# Reshaping a nanobody against a DUF1659 protein

The target was a DUF1659 domain-containing protein from Bacillota.

Target sequence: MAIVSTELEGKVTLVLNNGVDGDGNTLTKSKSFSKLKPEATDEDIYSVISGMASLQEKPVVAVRKTEEYDLVDQA

Starting nanobody, numbered sequentially along the chain: QVQLVESGGGLVQPGGSLRLSCAASRSDLDYSPFGWYRQAPGKERESVASHLDDDLIMYADSVKGRFTISRDNAKNTVYLQMNSLKPEDTAVYYCTTVDLRRGRQSWGQGTQVTVSS

In silico complex, binder last:
């Protein structure tokens, strides 16, 4: 049995602060950029996406990178 | 690397309007973030408007209510409608987009906007 990990298309999600609810919990708003297989470093990805989000009204909570894999038996 | 070409700049009187256009060379960036920045002489470049999605559009406080960013994915073009222009809006305006695959932000060559009596 020869199991190989095959990376699927990944995504980057920008998570923004969207205020506070009546109980004091932080509300968030997210935008995902899917169908990407980033070739760049995590640092470069963070820098460019946070720069585009820099206009003040919704602070950046997170830049989330999602990777998925299939485990495939090549034997 | 995406190529961005700005147009629509010029000389206008205070209170006037201009519409800037930014055409992208590739269609595979249809849903990529776009933005407009400007740089006045002797000042640092500043963000003016960002379009991350139709429901995620942001403006600098100095232009809110006067400027509108929009996009036409069929033409691979982003626009900046500038109304009620003031002399302080005088700058070179640059459009920008993000190539997340390469972790790069791409910039156009800029278009001059001059607001003067």
């Amino acid at each position: 049995m020869a199991i190989v990990s095959t990376e699927l298309e990944g995504k980057v999600t920008l998570v923004l602060n969207n205020g506070v609810d009546g109980d004091g919990n932080t509300l968030t708003k997210s935008k995902s950029f899917s169908k990407l297989k980033p070739e760049a470093t995590d640092e470069d990805i963070y820098s460019v996406i946070s720069g585009m989000a820099s206009l003040q009204e919704k602070p950046v909570v997170a830049v989330r990178k999602t990777e998925e894999y299939d485990l495939v038996d090549q034997a | 690397q995406v190529q961005l070409v700005e147009s629509g700049g010029g000389l206008v009187q205070p209170g006037g309007s201009l519409r800037l256009s930014c055409a992208a060379s590739r269609s595979d960036l249809d849903y990529s973030p776009f933005g407009w920045y400007r740089q006045a002489p002797g000042k640092e470049r500043e963000s003016v408007a960002s379009h991350l999605d139709d429901d995620l559009i942001m403006y600098a406080d100095s232009v809110k209510g006067r400027f509108t960013i929009s996009r036409d994915n069929a033409k691979n073009t982003v626009y900046l409608q500038m109304n009620s222009l003031k002399p302080e809006d005088t700058a070179v305006y640059y459009c920008t987009t993000v190539d997340l695959r390469r972790g790069r932000q791409s910039w156009g060559q800029g278009t001059q906007v001059t607001v003067s009596s």

All structures and binding effects described here were computed, and none was measured.

## The CDR2 and CDR3 loops

Round 1 changed the binder's aspartate 55 to glycine, leucine 56 to valine and arginine 101 to serine. Asp55 had grazed target Lys29, Leu56 had rested on target Leu16 and Lys31, and Arg101 had formed backbone hydrogen bonds with target Glu39 and Ala40. The mutant was predicted to bind less avidly than the starting design, which remained the baseline, the best design so far. No reliable pose emerged, though the smaller side chains may have sacrificed packing.

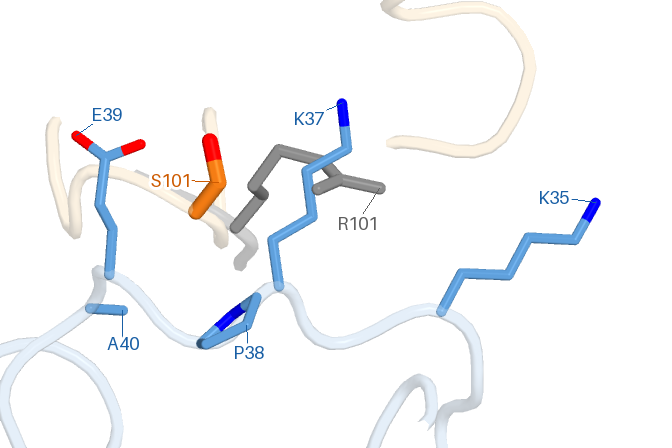
Arginine 101 to serine near target Glu39 and Ala40, with the old side chain gray, the new one orange and target residues blue. Throughout, dashed lines are the polar contacts of just the one model drawn; only those that persist from model to model count as bonds in the text.

Round 2 changed leucine 52 to glutamate and leucine 100 to isoleucine. Leu52 had touched target Met52 and Ala53, and Leu100 target Phe33, Leu36 and Ile49. In predicted binding, the pair was a step backward. The complex could not be modelled confidently, but a charge at position 52 plausibly suited its nonpolar surroundings poorly.

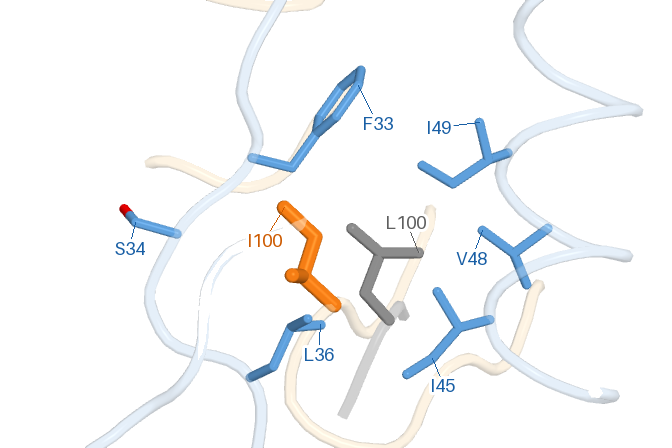
Leucine 100 to isoleucine beside target Phe33, Leu36 and Ile49.

Round 3 changed only leucine 52, the neighbour of target Met52 and Ala53, to phenylalanine. Computed affinity rose, and this became the baseline. Phe52 kept those partners and also reached target Leu14 and Phe33, suggesting that the larger ring filled hydrophobic space that leucine had left open.

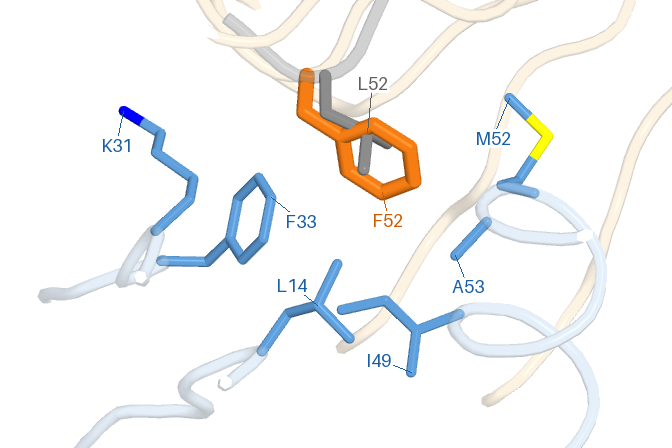
Leucine 52 to phenylalanine among target Leu14, Phe33, Met52 and Ala53.

## CDR1 and neighbouring loop positions

Round 4 changed proline 33, which lay against target Phe33, to glutamate, and arginine 104, which skimmed target Val48, to leucine. This binder was predicted to bind about as tightly as the baseline and was not kept. Both new residues retained the old contacts. Elsewhere, gains such as binder Lys64 meeting target Glu57 may have offset losses such as binder Arg101 leaving target Glu39.

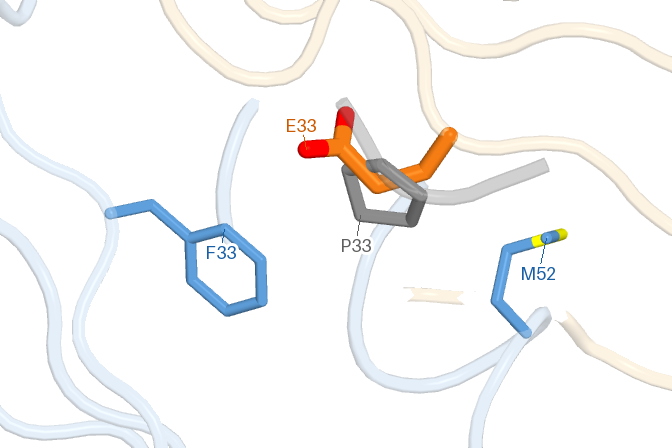
Proline 33 to glutamate beside target Phe33 and Met52.

Round 5 changed glycine 35 to tyrosine and aspartate 53 to tryptophan. Gly35 had scarcely reached target Met52, while Asp53 had formed a salt bridge with target Lys31. The substitutions made the modelled interaction far weaker. There was no dependable pose to inspect, but the bulky rings may have crowded the interface.

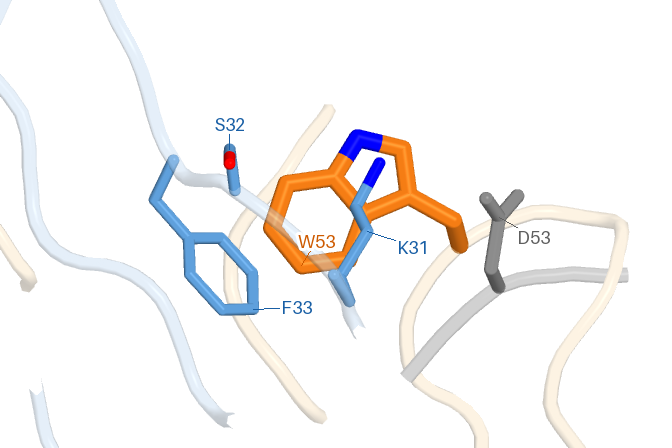
Aspartate 53 to tryptophan, laid onto the earlier design's pose, near target Lys31, Ser32 and Phe33.

Round 6 changed methionine 58 to phenylalanine and arginine 101 to serine. Met58 had contacted target Ala53 and Leu55, and Arg101 target Leu36, Glu39 and Ala40. Under these substitutions, predicted binding was worse, and the pose was uncertain. Ser101 had now appeared in two setbacks, though never alone, so its share remained unclear.

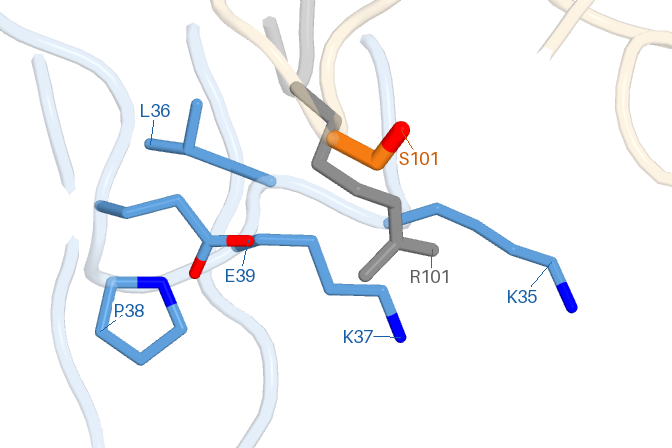
Arginine 101 to serine near target Leu36, Lys37 and Glu39.

## CDR3 along the target's helix and loop

Round 7 changed aspartate 53 to glycine, leucine 100 to isoleucine and arginine 104 to leucine. Asp53 had paired with target Lys31, Leu100 had leaned on target Phe33 and Ile49, and Arg104 had brushed target Val48. The mutant was expected to bind more avidly and became the baseline.

Ile100 added contacts with target Val12 and Leu36, while Gly53 and Leu104 made only glancing contact. Binder Asp55 took over the salt bridge to target Lys31, and binder Arg102 formed one with target Glu39. Broader packing and rearranged charge pairs may both have helped, but no single substitution could be credited.

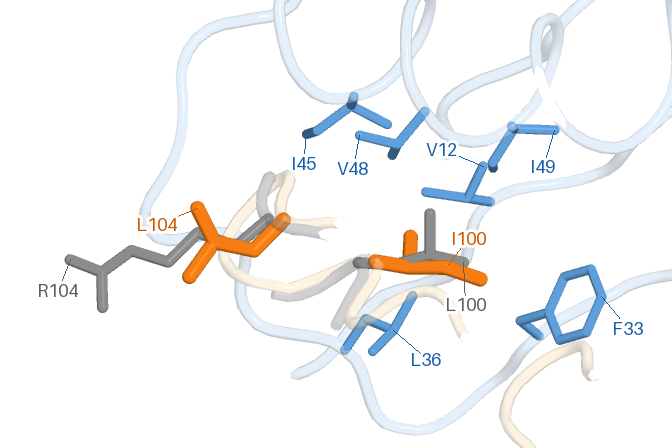
Leucine 100 to isoleucine and arginine 104 to leucine, with target Val12, Phe33, Leu36, Val48 and Ile49.

Round 8 changed valine 98, which sat against target Val48 and Met52, to tyrosine. In computed binding, this was neither a clear gain nor a loss, and the baseline stayed. Tyr98 touched target Ile45 and Val48, apparently trading one part of the helix for another.

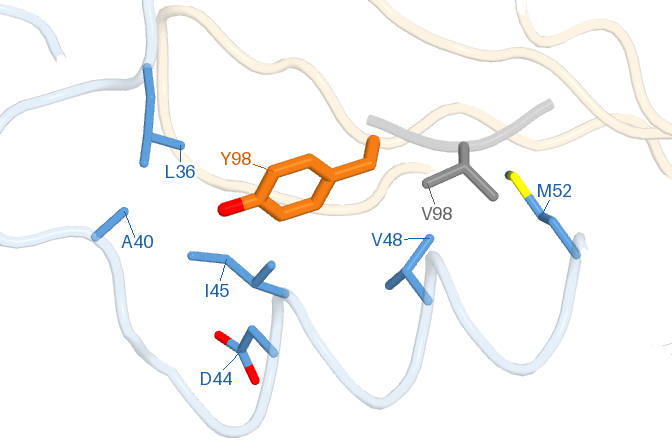
Valine 98 to tyrosine beside target Ile45, Val48 and Met52.

Round 9 changed proline 33 to glutamate and valine 98 to alanine. Pro33 had touched target Phe33, and Val98 target Val48 and Met52. Predicted affinity was raised, and both substitutions were carried forward.

Glu33 still lay against target Phe33, whereas Ala98 hardly reached the helix. Binder Tyr37 and Ser47 gained hydrogen bonds to the backbone of target Met52, although binder Ile100 lost target Val12 and Leu36. The smaller alanine may have let the framework settle against the helix. Glu33 had appeared in the neutral fourth round, but neither substitution was tried alone.

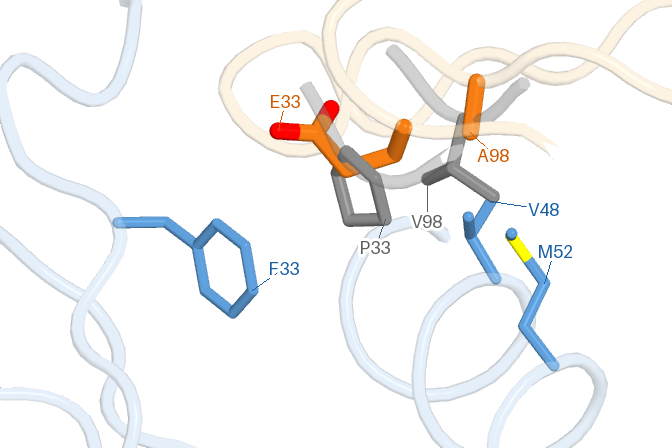
Proline 33 to glutamate and valine 98 to alanine, with target Phe33, Val48 and Met52.

Round 10 changed arginine 102 to phenylalanine. The arginine had formed a salt bridge with target Glu39 while lying against the similarly charged target Lys37. This binder was predicted to bind more loosely. Phe102 kept only the Lys37 contact, suggesting that the salt bridge was worth more than relief from repulsion.

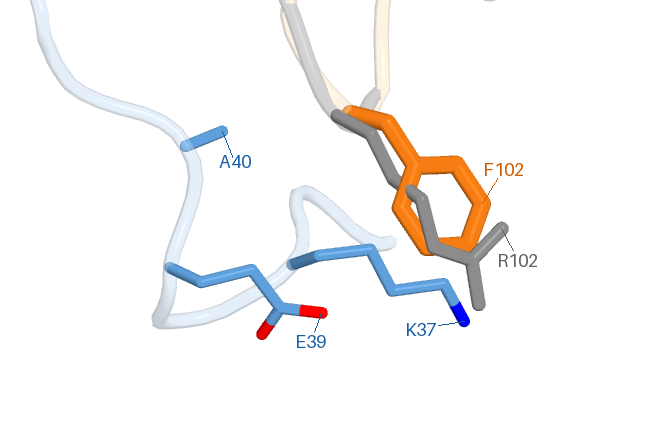
Arginine 102 to phenylalanine near target Lys37, Glu39 and Ala40.

Round 11 changed isoleucine 100, nestled against target Phe33 and Ile49, to valine. This made the modelled interaction neither appreciably stronger nor weaker, and isoleucine stayed. Val100 reached the same partners, so the extra carbon seemed dispensable.

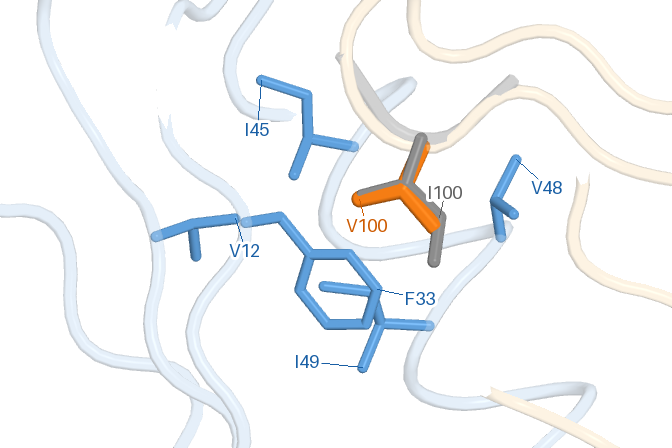
Isoleucine 100 to valine beside target Phe33 and Ile49.

Round 12 changed arginine 101 to tryptophan and arginine 102 to tyrosine. Arg101 had touched target Lys35 and hydrogen-bonded to the backbone of target Ser34 and Lys37, while Arg102 had paired with target Glu39. With these substitutions, predicted binding was far worse. No trustworthy pose resulted, but tyrosine could not supply the salt bridge, and the rings may have fitted this polar loop badly.

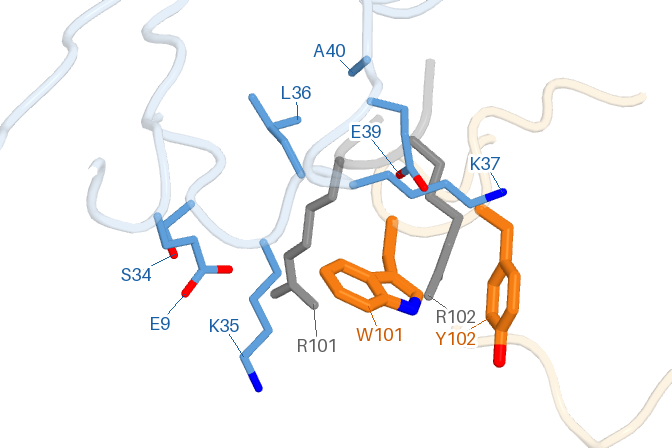
Arginine 101 to tryptophan and arginine 102 to tyrosine near target Ser34, Lys35, Lys37 and Glu39.

Round 13 changed phenylalanine 34 to lysine and alanine 98 to isoleucine. Both old residues had grazed target Met52, and Ala98 also target Val48. In computed binding, the pair was a step backward. Ile98 pressed against both helix residues and Lys34 stayed marginal, while binder Met58 lost target Leu55 and binder Gln105 lost target Val48. Since tyrosine had earlier been tolerated at 98, bulk alone was a doubtful explanation, and the lysine may have disturbed the binder itself.

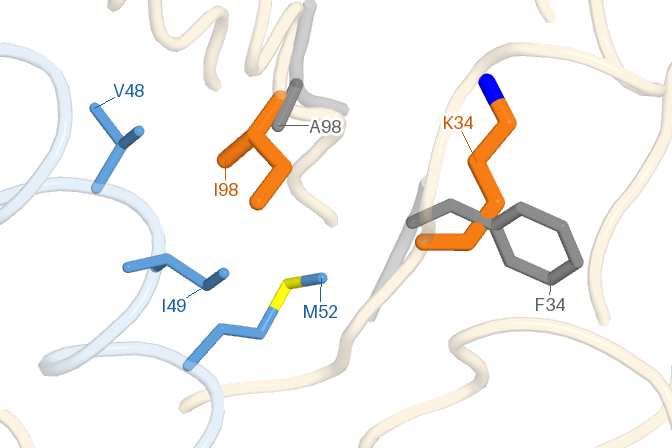
Alanine 98 to isoleucine and phenylalanine 34 to lysine, with target Val48, Ile49 and Met52.

## CDR2 and its surroundings

Round 14 changed serine 50 to lysine and leucine 56 to glutamine. Ser50 had hydrogen-bonded to the backbone of target Met52, and Leu56 had lain against target Leu16, Lys29 and Lys31. The mutant was expected to bind far less avidly. Lys50 touched target Met52 and Leu55 without that bond, and binder Gln56 lost the leucine's partners. Binder Tyr37 and Ser47 also lost their hydrogen bonds to the helix, perhaps because the long lysine pushed it away.

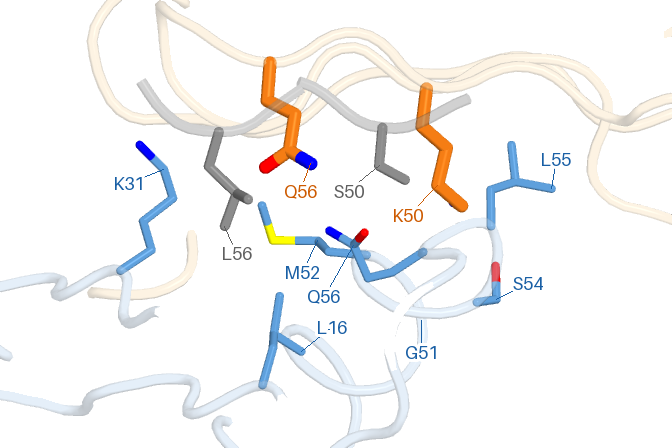
Serine 50 to lysine and leucine 56 to glutamine, with target Leu16, Lys31, Met52 and Leu55.

Round 15 changed aspartate 55 to tyrosine, arginine 102 to lysine and glycine 103 to phenylalanine. Asp55 and Arg102 had formed salt bridges with target Lys31 and Glu39, respectively, and Gly103 had skirted target Ala40, Asp44, Ile45 and Val48. The substitutions made the predicted interaction far weaker and left the pose unresolved. Losing the charge at 55 and crowding position 103 were both plausible causes.

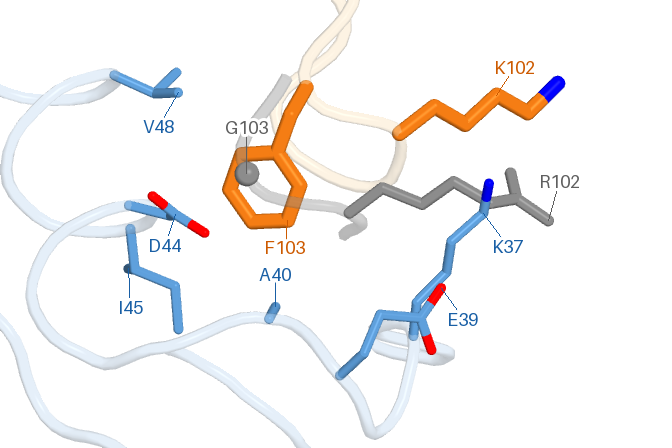
Glycine 103 to phenylalanine and arginine 102 to lysine near target Glu39, Asp44, Ile45 and Val48.

Round 16 changed phenylalanine 52 to tyrosine and tyrosine 59 to aspartate. Phe52 had sat among target Leu14, Phe33, Met52 and Ala53, and the backbone of Tyr59 had hydrogen-bonded to target Glu57. Under this pair, computed binding was worse. Tyr52 gained hydrogen bonds to the backbone of target Ile49 and Ala53, while Asp59 kept its bond but brought a negative charge near Glu57. That repulsion, or the cost of burying a hydroxyl, may have outweighed the new bonds.

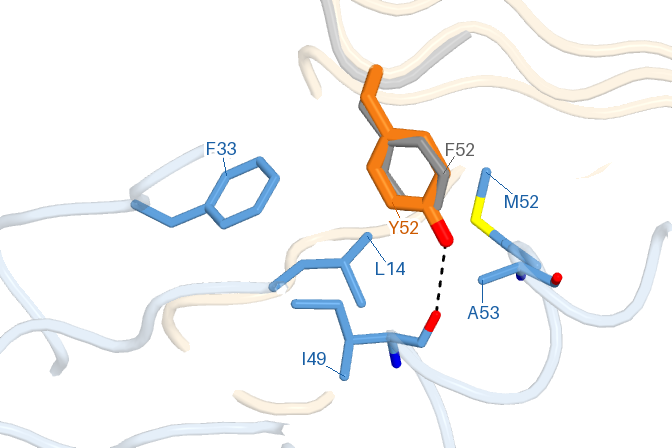
Phenylalanine 52 to tyrosine among target Leu14, Phe33, Ile49, Met52 and Ala53.

## The whole interface

The best design came from round 9 and carried Glu33, Phe52, Gly53, Ala98, Ile100 and Leu104. It was predicted to bind far better than the starting nanobody, with moderate confidence in the modelled interface.

Final sequence: QVQLVESGGGLVQPGGSLRLSCAASRSDLDYSEFGWYRQAPGKERESVASHFGDDLIMYADSVKGRFTISRDNAKNTVYLQMNSLKPEDTAVYYCTTADIRRGLQSWGQGTQVTVSS

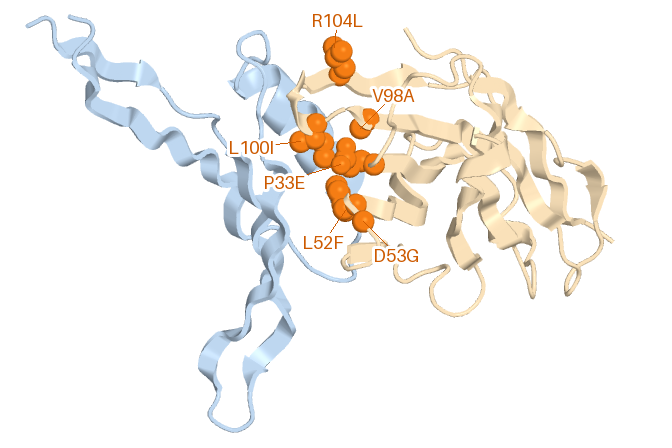
The final complex, with the target pale blue, the binder pale orange and side chains that differ from the start as orange spheres.

The predictions favored hydrophobic side chains against the target's Phe33, Ile49 and Met52: phenylalanine at binder position 52, the only gain traced to a single substitution, and isoleucine or valine at 100. They also favored arginine over phenylalanine at 102, opposite target Glu39.

Less directly, combined substitutions favored the binder's Glu33 together with Ala98, and a small Ser50 that joined Tyr37 and Ser47 in hydrogen bonding to the target helix. They likewise supported keeping binder Asp55 and Leu56 beside target Lys31, and Arg101 along the target loop. The predictions counted against designs with added charge at binder positions 34, 50, 52 or 59, or with aromatic rings at 35, 53, 55, 58, 101 or 103, although each of those changes was tried only alongside others.